Q: What are the two sequences?

A: The target is a glutathione S-transferase from Pseudomonadota, possibly a single domain of it: PPSLLSGRVGSEMCIRDRIPADPRAALRMRQLEALADGVMEAAQALVREKARPAAQQSEQELLRQREKVARGLDRLEACAADGTLRGDEVNLATISTACAIAYLNFRRVAPGWCATRPQLVKLVDALFQRASFARTEPPRT

The starting binder is a 112-residue nanobody: EVQLVESGGGLVQAGGSLRLSCVASGISVGSHAMAWYRQPPGNERDWVATIMILITLYADSVKGRFTVSRDNAKNTLYLQMNSLEPEDTATYYCWDYPNKIWGQGTLVTVSS

Predicted starting complex, target first:
Amino acid sequence: PPSLLSGRVGSEMCIRDRIPADPRAALRMRQLEALADGVMEAAQALVREKARPAAQQSEQELLRQREKVARGLDRLEACAADGTLRGDEVNLATISTACAIAYLNFRRVAPGWCATRPQLVKLVDALFQRASFARTEPPRT
Amino acid sequence: EVQLVESGGGLVQAGGSLRLSCVASGISVGSHAMAWYRQPPGNERDWVATIMILITLYADSVKGRFTVSRDNAKNTLYLQMNSLEPEDTATYYCWDYPNKIWGQGTLVTVSS
Repeated sequence: PPSLLSGRVGSEMCIRDRIPADPRAALRMRQLEALADGVMEAAQALVREKARPAAQQSEQELLRQREKVARGLDRLEACAADGTLRGDEVNLATISTACAIAYLNFRRVAPGWCATRPQLVKLVDALFQRASFARTEPPRT
Repeated sequence: EVQLVESGGGLVQAGGSLRLSCVASGISVGSHAMAWYRQPPGNERDWVATIMILITLYADSVKGRFTVSRDNAKNTLYLQMNSLEPEDTATYYCWDYPNKIWGQGTLVTVSS
């Protein structure tokens, strides 16, 4: 079976196995990782601003961060649609994308993100199911 | 071959409830993301809700009134619609993300 099916091997997978040897492919992967991280950071900024007392919240800052999230999600959707991001691959880019979306869902940031982003939904759901599969394995019992 | 068949639509008075069904064949309803969309007469198809393994997300216009669920034993996706309004009048479709297919739709008409 694939090494990812083994709980210990999957959890300790070498970072080198996730970075392509080709320098151009490695750069593209890191650029996609940065894109996903940017969505996460913008969402975190929204959560922090919304945590302030209502009279102290900046509507300009909320709008700015919402626009960053929306633009980043649109870029991720485009990458999912053209095959640059694939739900059947586990690498820095797809993991970062799944993490960003999980954060949005958990914090209820951009709750309508699914409306126009079907390829992104397909991609992250596939990755979520892989994590759910790993969750069902008992640690050492 | 993957097929989706919606049913349960009909005429209902404002404030009423309906439950729509989407029976799947060729796939397991519980195995991946699915969605409900709707197309009001003369308008574009609008997103209603998406169910994923860990969360269900809803359009603002239906949140709190509509609930998506699934019954894996019957291989069926449901849309429970409560507190219906005339603006909910539409043909309702289910959507399967991995196979990119629609059902044939079921018409819901909400009268005032």

Q: Where do they meet?

A: On a mostly helical target surface from I101 to Q129, including a loop at P111 and G112. The nanobody contributes its CDRs and framework residue W47. Numbering is sequential along each chain, not by an antibody scheme. Every structure and binding effect here is computed, and none is measured. Each step mutates the parent, the best design so far.

Q: Would swapping the starting design for L57H/Y97F improve predicted binding?

A: No, it is a large setback. In the parent, CDR2's L57 rests against target W113, and CDR3's Y97 against target P118 and V121. With a more polar side chain at 57 and no hydroxyl at 97, no reliable pose emerges. Either mutation could be responsible.

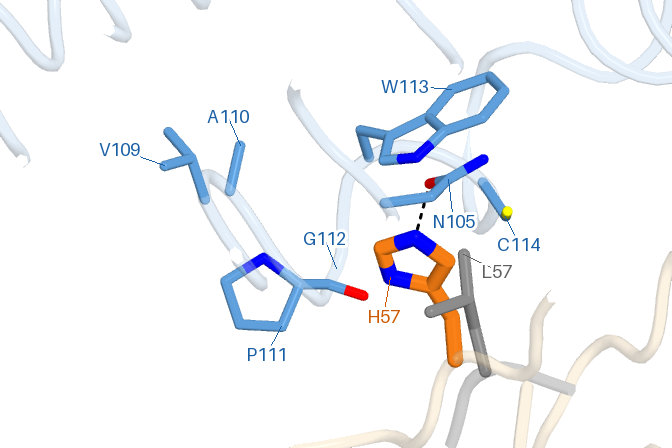
L57H near target P111, G112, W113 and C114, with the old side chain gray, the new one orange and target residues blue. The close-ups each come from a single predicted structure, whose polar contacts are dashed; a bond that most other predictions lack is treated as absent in the text.

Q: Should I expect A33L/Y97W to leave binding intact, or change it?

A: Expect a change, much for the worse. CDR1's A33 lies against target D125 and hydrogen-bonds to it through the backbone. Both replacements are bulkier, so crowding is plausible, but the variant's placement is too uncertain to tell.

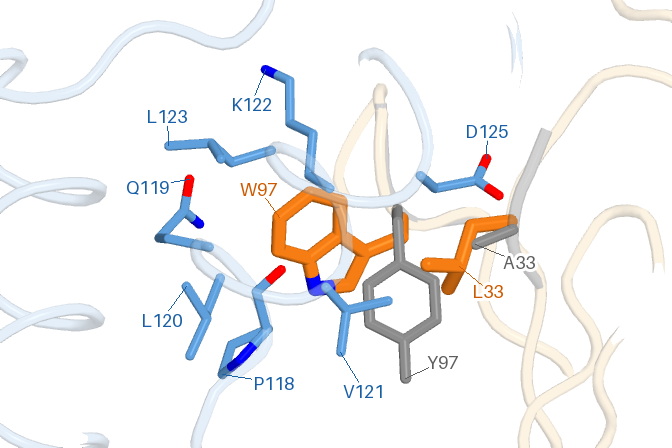
A33L/Y97W laid onto the parent's pose, near target P118, V121 and D125.

Q: Does I53A gain or lose predicted affinity?

A: It gains, and becomes the parent. Position 53 in CDR2 gives up side-chain contact with target F128 and Q129 but keeps its backbone hydrogen bond to D125, while binder W47 picks up target P111. A smaller residue may let the loop settle more comfortably.

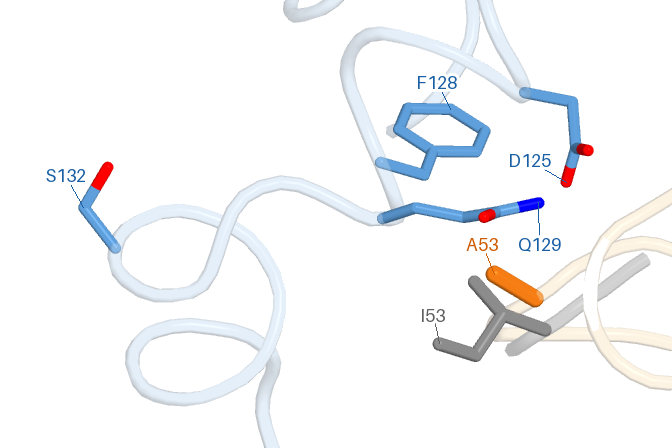
I53A beside target D125, F128 and Q129.

Q: Would M52L be a predicted improvement on this parent?

A: No, a large setback. CDR2's M52 touches target W113, V121 and D125; leucine keeps the last two but trades W113 for F128. The shorter, branched side chain may fit less well in this version of the loop.

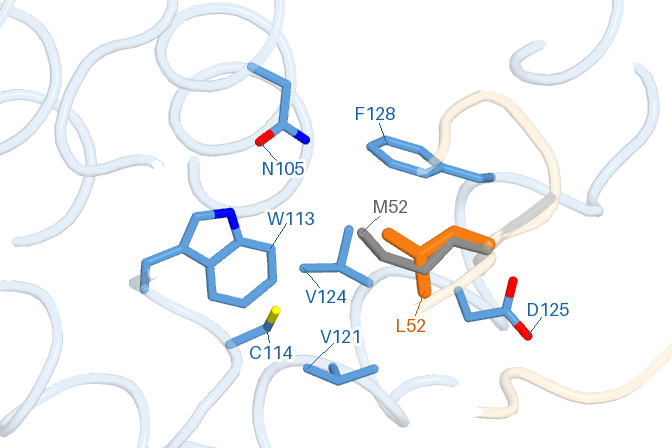
M52L among target W113, V121, D125 and F128.

Q: Should I expect P98G to alter binding?

A: No, predicted binding stays about the same, so the parent stands. CDR3's proline only grazes target K122, whereas glycine makes a backbone hydrogen bond to it. Binder G30 also bonds to target Q129, and binder L57 reaches target C114. These gains may be offset as binder Y37 loses its bond to the target's A115 backbone and W47 leaves target P111.

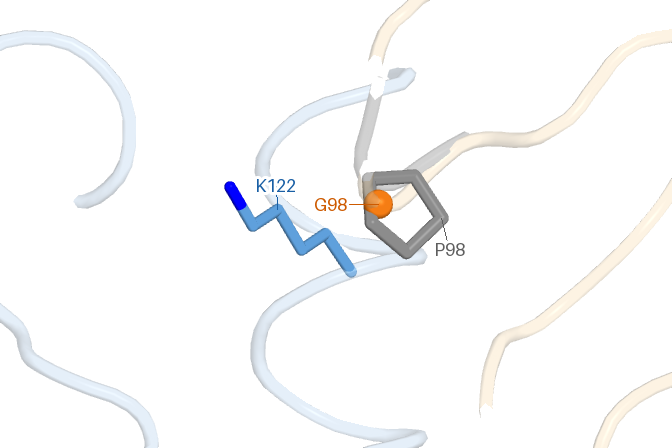
P98G next to target K122.

Q: How does predicted affinity fare with H32Y/A53G/L57N?

A: It falls steeply, and no dependable pose remains. The parent's H32, in CDR1, brushes target D125 and Q129, its A53 bonds to D125, and its L57 meets target W113. Added bulk, a looser backbone or lost hydrophobic contact could each contribute.

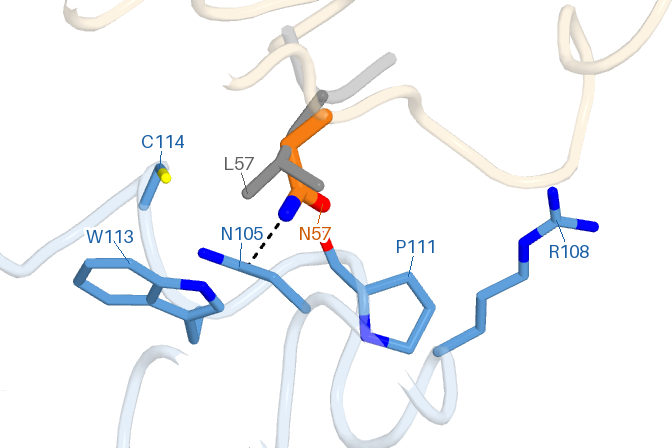
L57N near target N105, P111, W113 and C114.

Q: Would S31H give us a better predicted binder?

A: No, it is a lateral move and is not kept. Both residues hydrogen-bond to target Q129 through CDR1's backbone, which may explain why the side chain matters little. Binder W47 loses touch with target P111 at no evident cost.

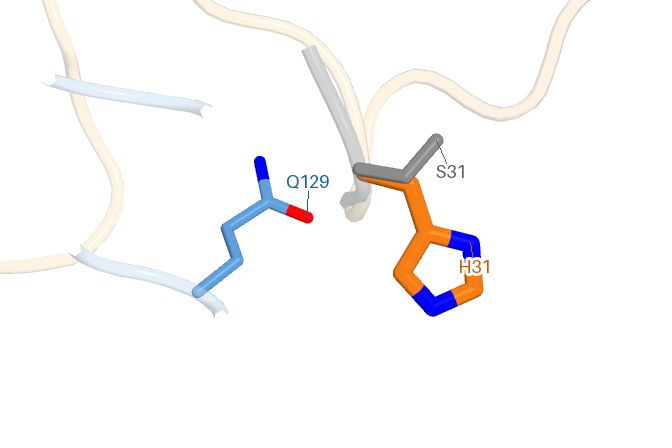
S31H beside target Q129.

Q: What should I expect M52L/L54I/L57D to do to binding?

A: Change it for the better, in the prediction, making this the new parent. Where L57 leaned on target W113, aspartate hydrogen-bonds to the backbone of G112, W113 and C114 and nestles against G112 and C114. A carboxylate is well suited to accepting bonds from a run of backbone NH groups.

Binder L52 now touches target V124 and D125. Position 54 loses target F128 and E137, while binder I55 takes up F128. Binder Y37 and W47 let go of target A115 and P111, respectively. Since M52L alone does badly, its partners apparently compensate. D57 is the likeliest source, though this step does not isolate it.

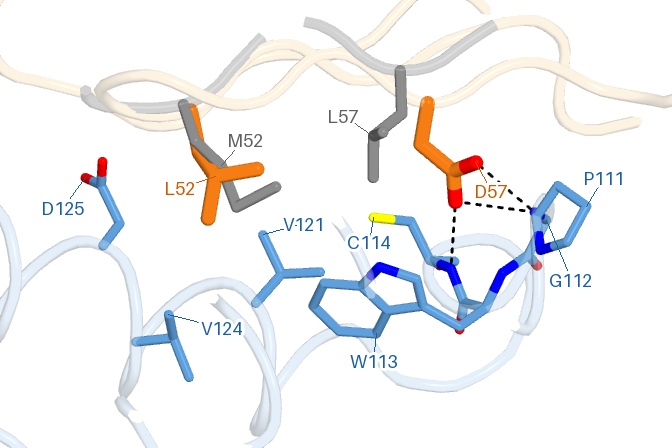
M52L and L57D with target G112, W113, C114, V124 and D125.

Q: Does D57I/Y97M gain or lose predicted affinity?

A: It loses heavily, leaving no trustworthy pose. Isoleucine cannot make aspartate's hydrogen bonds to the target backbone, and methionine removes the ring that covers target P118 and V121. Their separate costs are unknown.

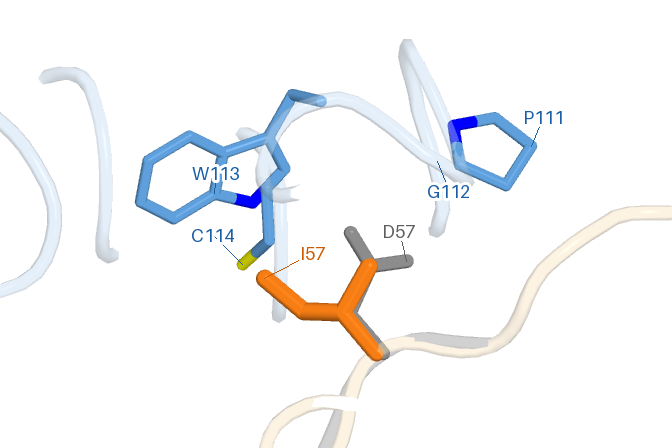
D57I laid onto the parent's pose, near target G112, W113 and C114.

Q: Would D57Q improve on the parent in the model?

A: No, it is a large setback. Glutamine touches target P111, W113 and C114 and hydrogen-bonds to N105, but the bonds to the G112–C114 backbone are gone. This single mutation suggests that a longer, neutral amide cannot replace the short carboxylate.

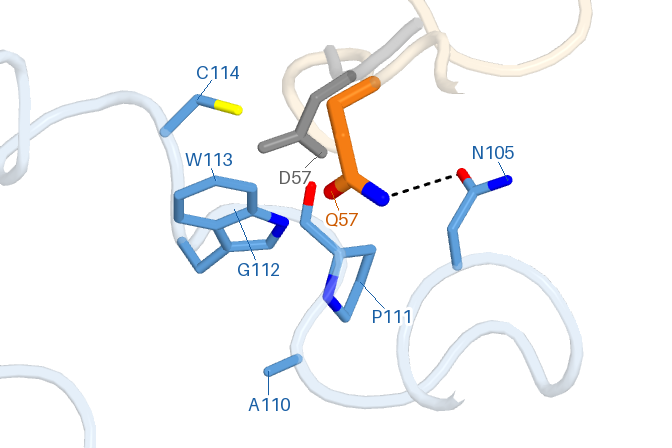
D57Q near target N105, P111, W113 and C114.

Q: Should I expect I55L/K100D to leave binding intact, or change it?

A: Expect a change for the better, and both mutations carry forward. In CDR2, L55 meets target N105 and F128 just as isoleucine does. CDR3's K100 skims target Q119, while D100 has no lasting contact. Binder L52 trades target V124 for F128, binder I54 also reaches F128, and binder W95 meets target P118. Fuller hydrophobic packing may explain the gain, but neither mutation can be credited alone.

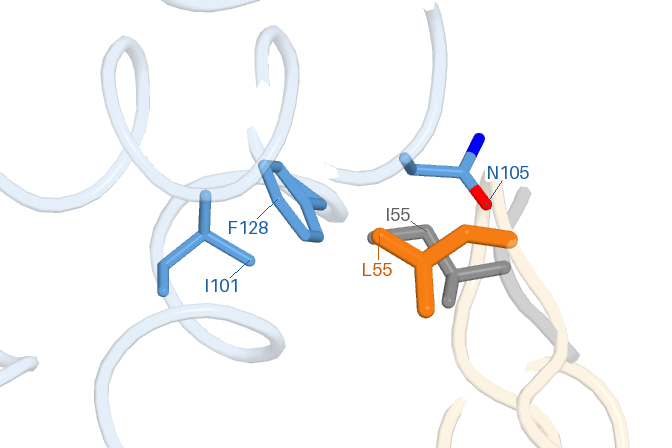
I55L near target I101, N105 and F128.

Q: Does S31Q raise or lower predicted affinity?

A: Neither; it is roughly conserved, and the parent stays. Serine and glutamine both make only glancing contact with target D125 and Q129, consistent with a tolerant position at the edge.

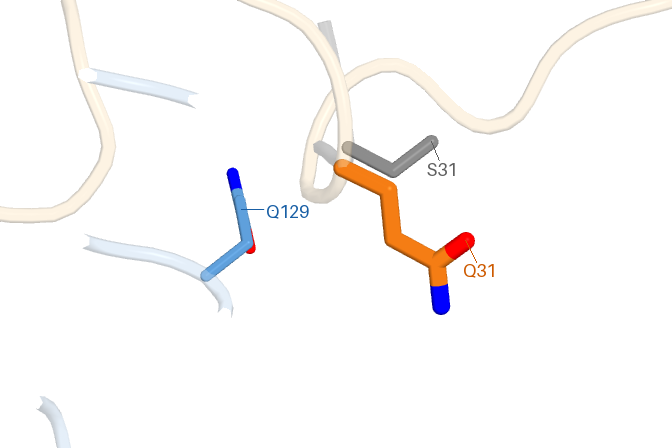
S31Q beside target Q129.

Q: Would swapping the parent for L52K improve predicted binding?

A: No, it is a major setback, with no convincing placement. Leucine sits against target V121, D125 and F128. Although D125 is acidic, these surroundings are largely nonpolar, and burying lysine's charge there is probably costly.

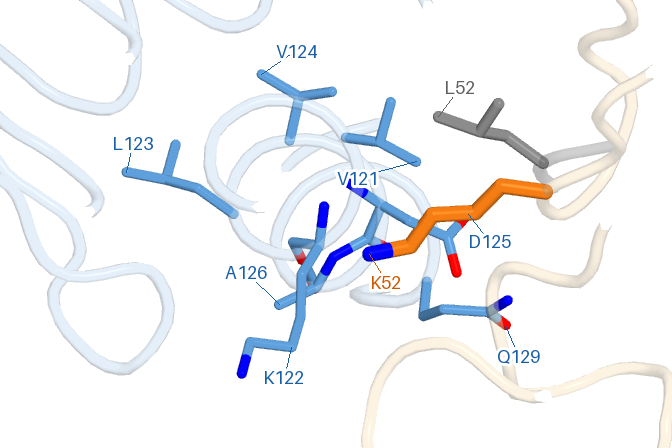
L52K laid onto the parent's pose, near target V121, V124 and D125.

Q: Should I expect T50G/Y97T to affect binding?

A: Yes, it is predicted to be much worse, and the pose becomes uncertain. CDR2's T50 rests on target C114, and Y97 on target P118 and V121. Shrinking both could leave gaps, though their effects cannot be separated.

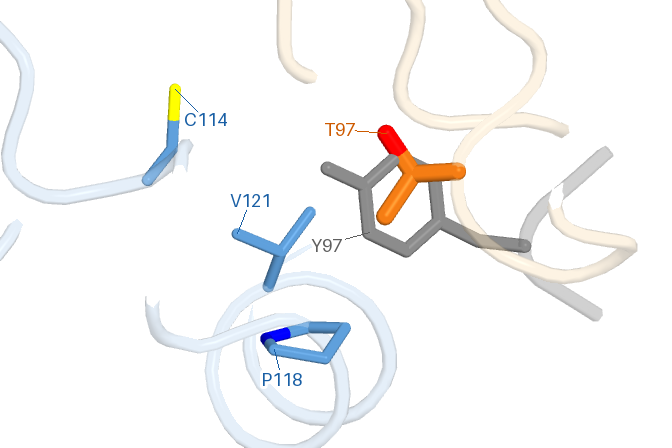
Y97T near target C114, P118 and V121.

Q: Does L52Y gain or lose predicted affinity?

A: Neither, so leucine stays. Tyrosine keeps target V121, D125 and F128 and adds I101, W113, C114 and V124, while binder I54 loses F128. The site evidently has room for a ring, but the contacts do not explain why that wider reach brings no gain.

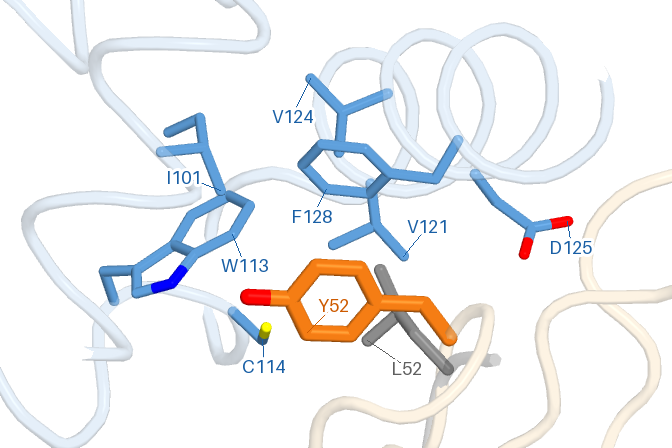
L52Y among target I101, W113, V121, V124 and F128.

Q: Would Y97R make a better predicted binder?

A: No, a far worse one, without a credible pose. This change is to 97 alone, and it suggests that nonpolar target P118 and V121 suit an aromatic face better than a flexible, charged chain. Nearby target K122 might also repel arginine.

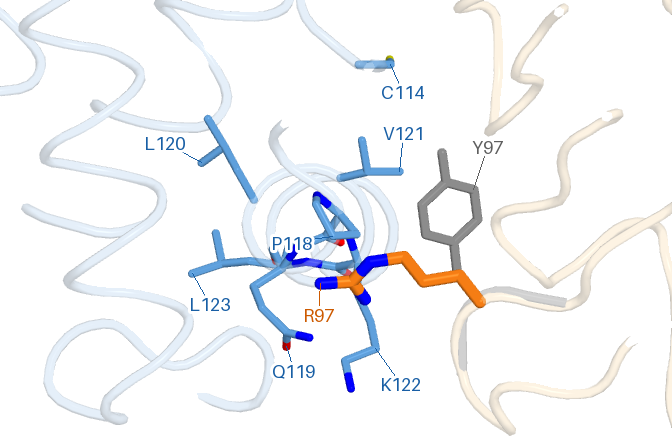
Y97R laid onto the parent's pose, near target P118, V121 and K122.

Q: What should I expect of binding with Y58R/Y97L?

A: A large predicted decline, with no well-defined pose. CDR2's Y58 only brushes target G112, so losing the Y97 ring over target P118 and V121 is the more obvious suspect. The new charge at 58 could also contribute.

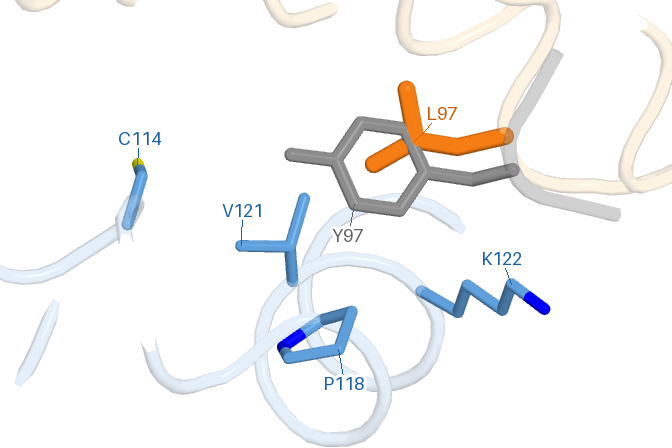
Y97L near target C114, P118, V121 and K122.

Q: Which design is best overall?

A: The one carrying M52L/I53A/L54I/I55L/L57D/K100D. It is predicted to bind far better than the start, with a confidently modelled interface.

Its sequence is: EVQLVESGGGLVQAGGSLRLSCVASGISVGSHAMAWYRQPPGNERDWVATILAILTDYADSVKGRFTVSRDNAKNTLYLQMNSLEPEDTATYYCWDYPNDIWGQGTLVTVSS

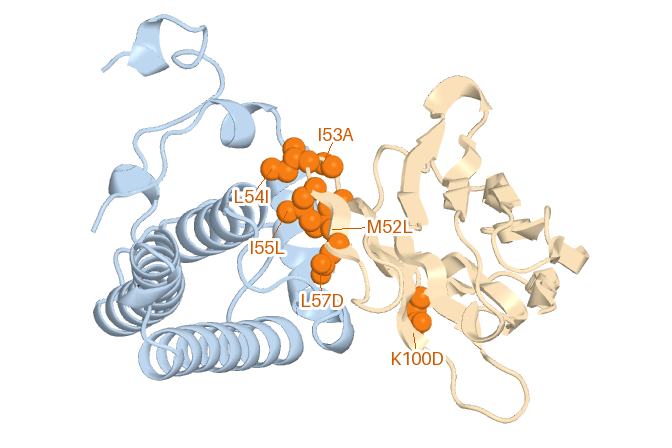
The final complex, with the target pale blue, the binder pale orange and side chains that differ from the start as orange spheres.

Q: What does this target want from a binder?

A: The predictions favor aspartate at binder position 57, bonded to the target's G112–C114 backbone, with W47 and T50 against the same stretch. They favor hydrophobic residues at 52, 54 and 55 around target F128. At 52, leucine or tyrosine serves in the later designs, though leucine's success depends on its neighbors. Alanine suits 53, where it touches target F128 and Q129 in the final model. Backbone bonds from binder A33 and A53 hold target D125, and one from G30 holds Q129.

Over target P118 and V121, the predictions favor tyrosine at 97, with W95 also meeting P118. Every variant replacing Y97 fares badly, although only arginine is tested alone. Avoid positive charge at 52 or 97, and glutamine at 57. Positions 31 and 98 tolerate the changes tried, and extra contacts alone do not guarantee better predicted binding.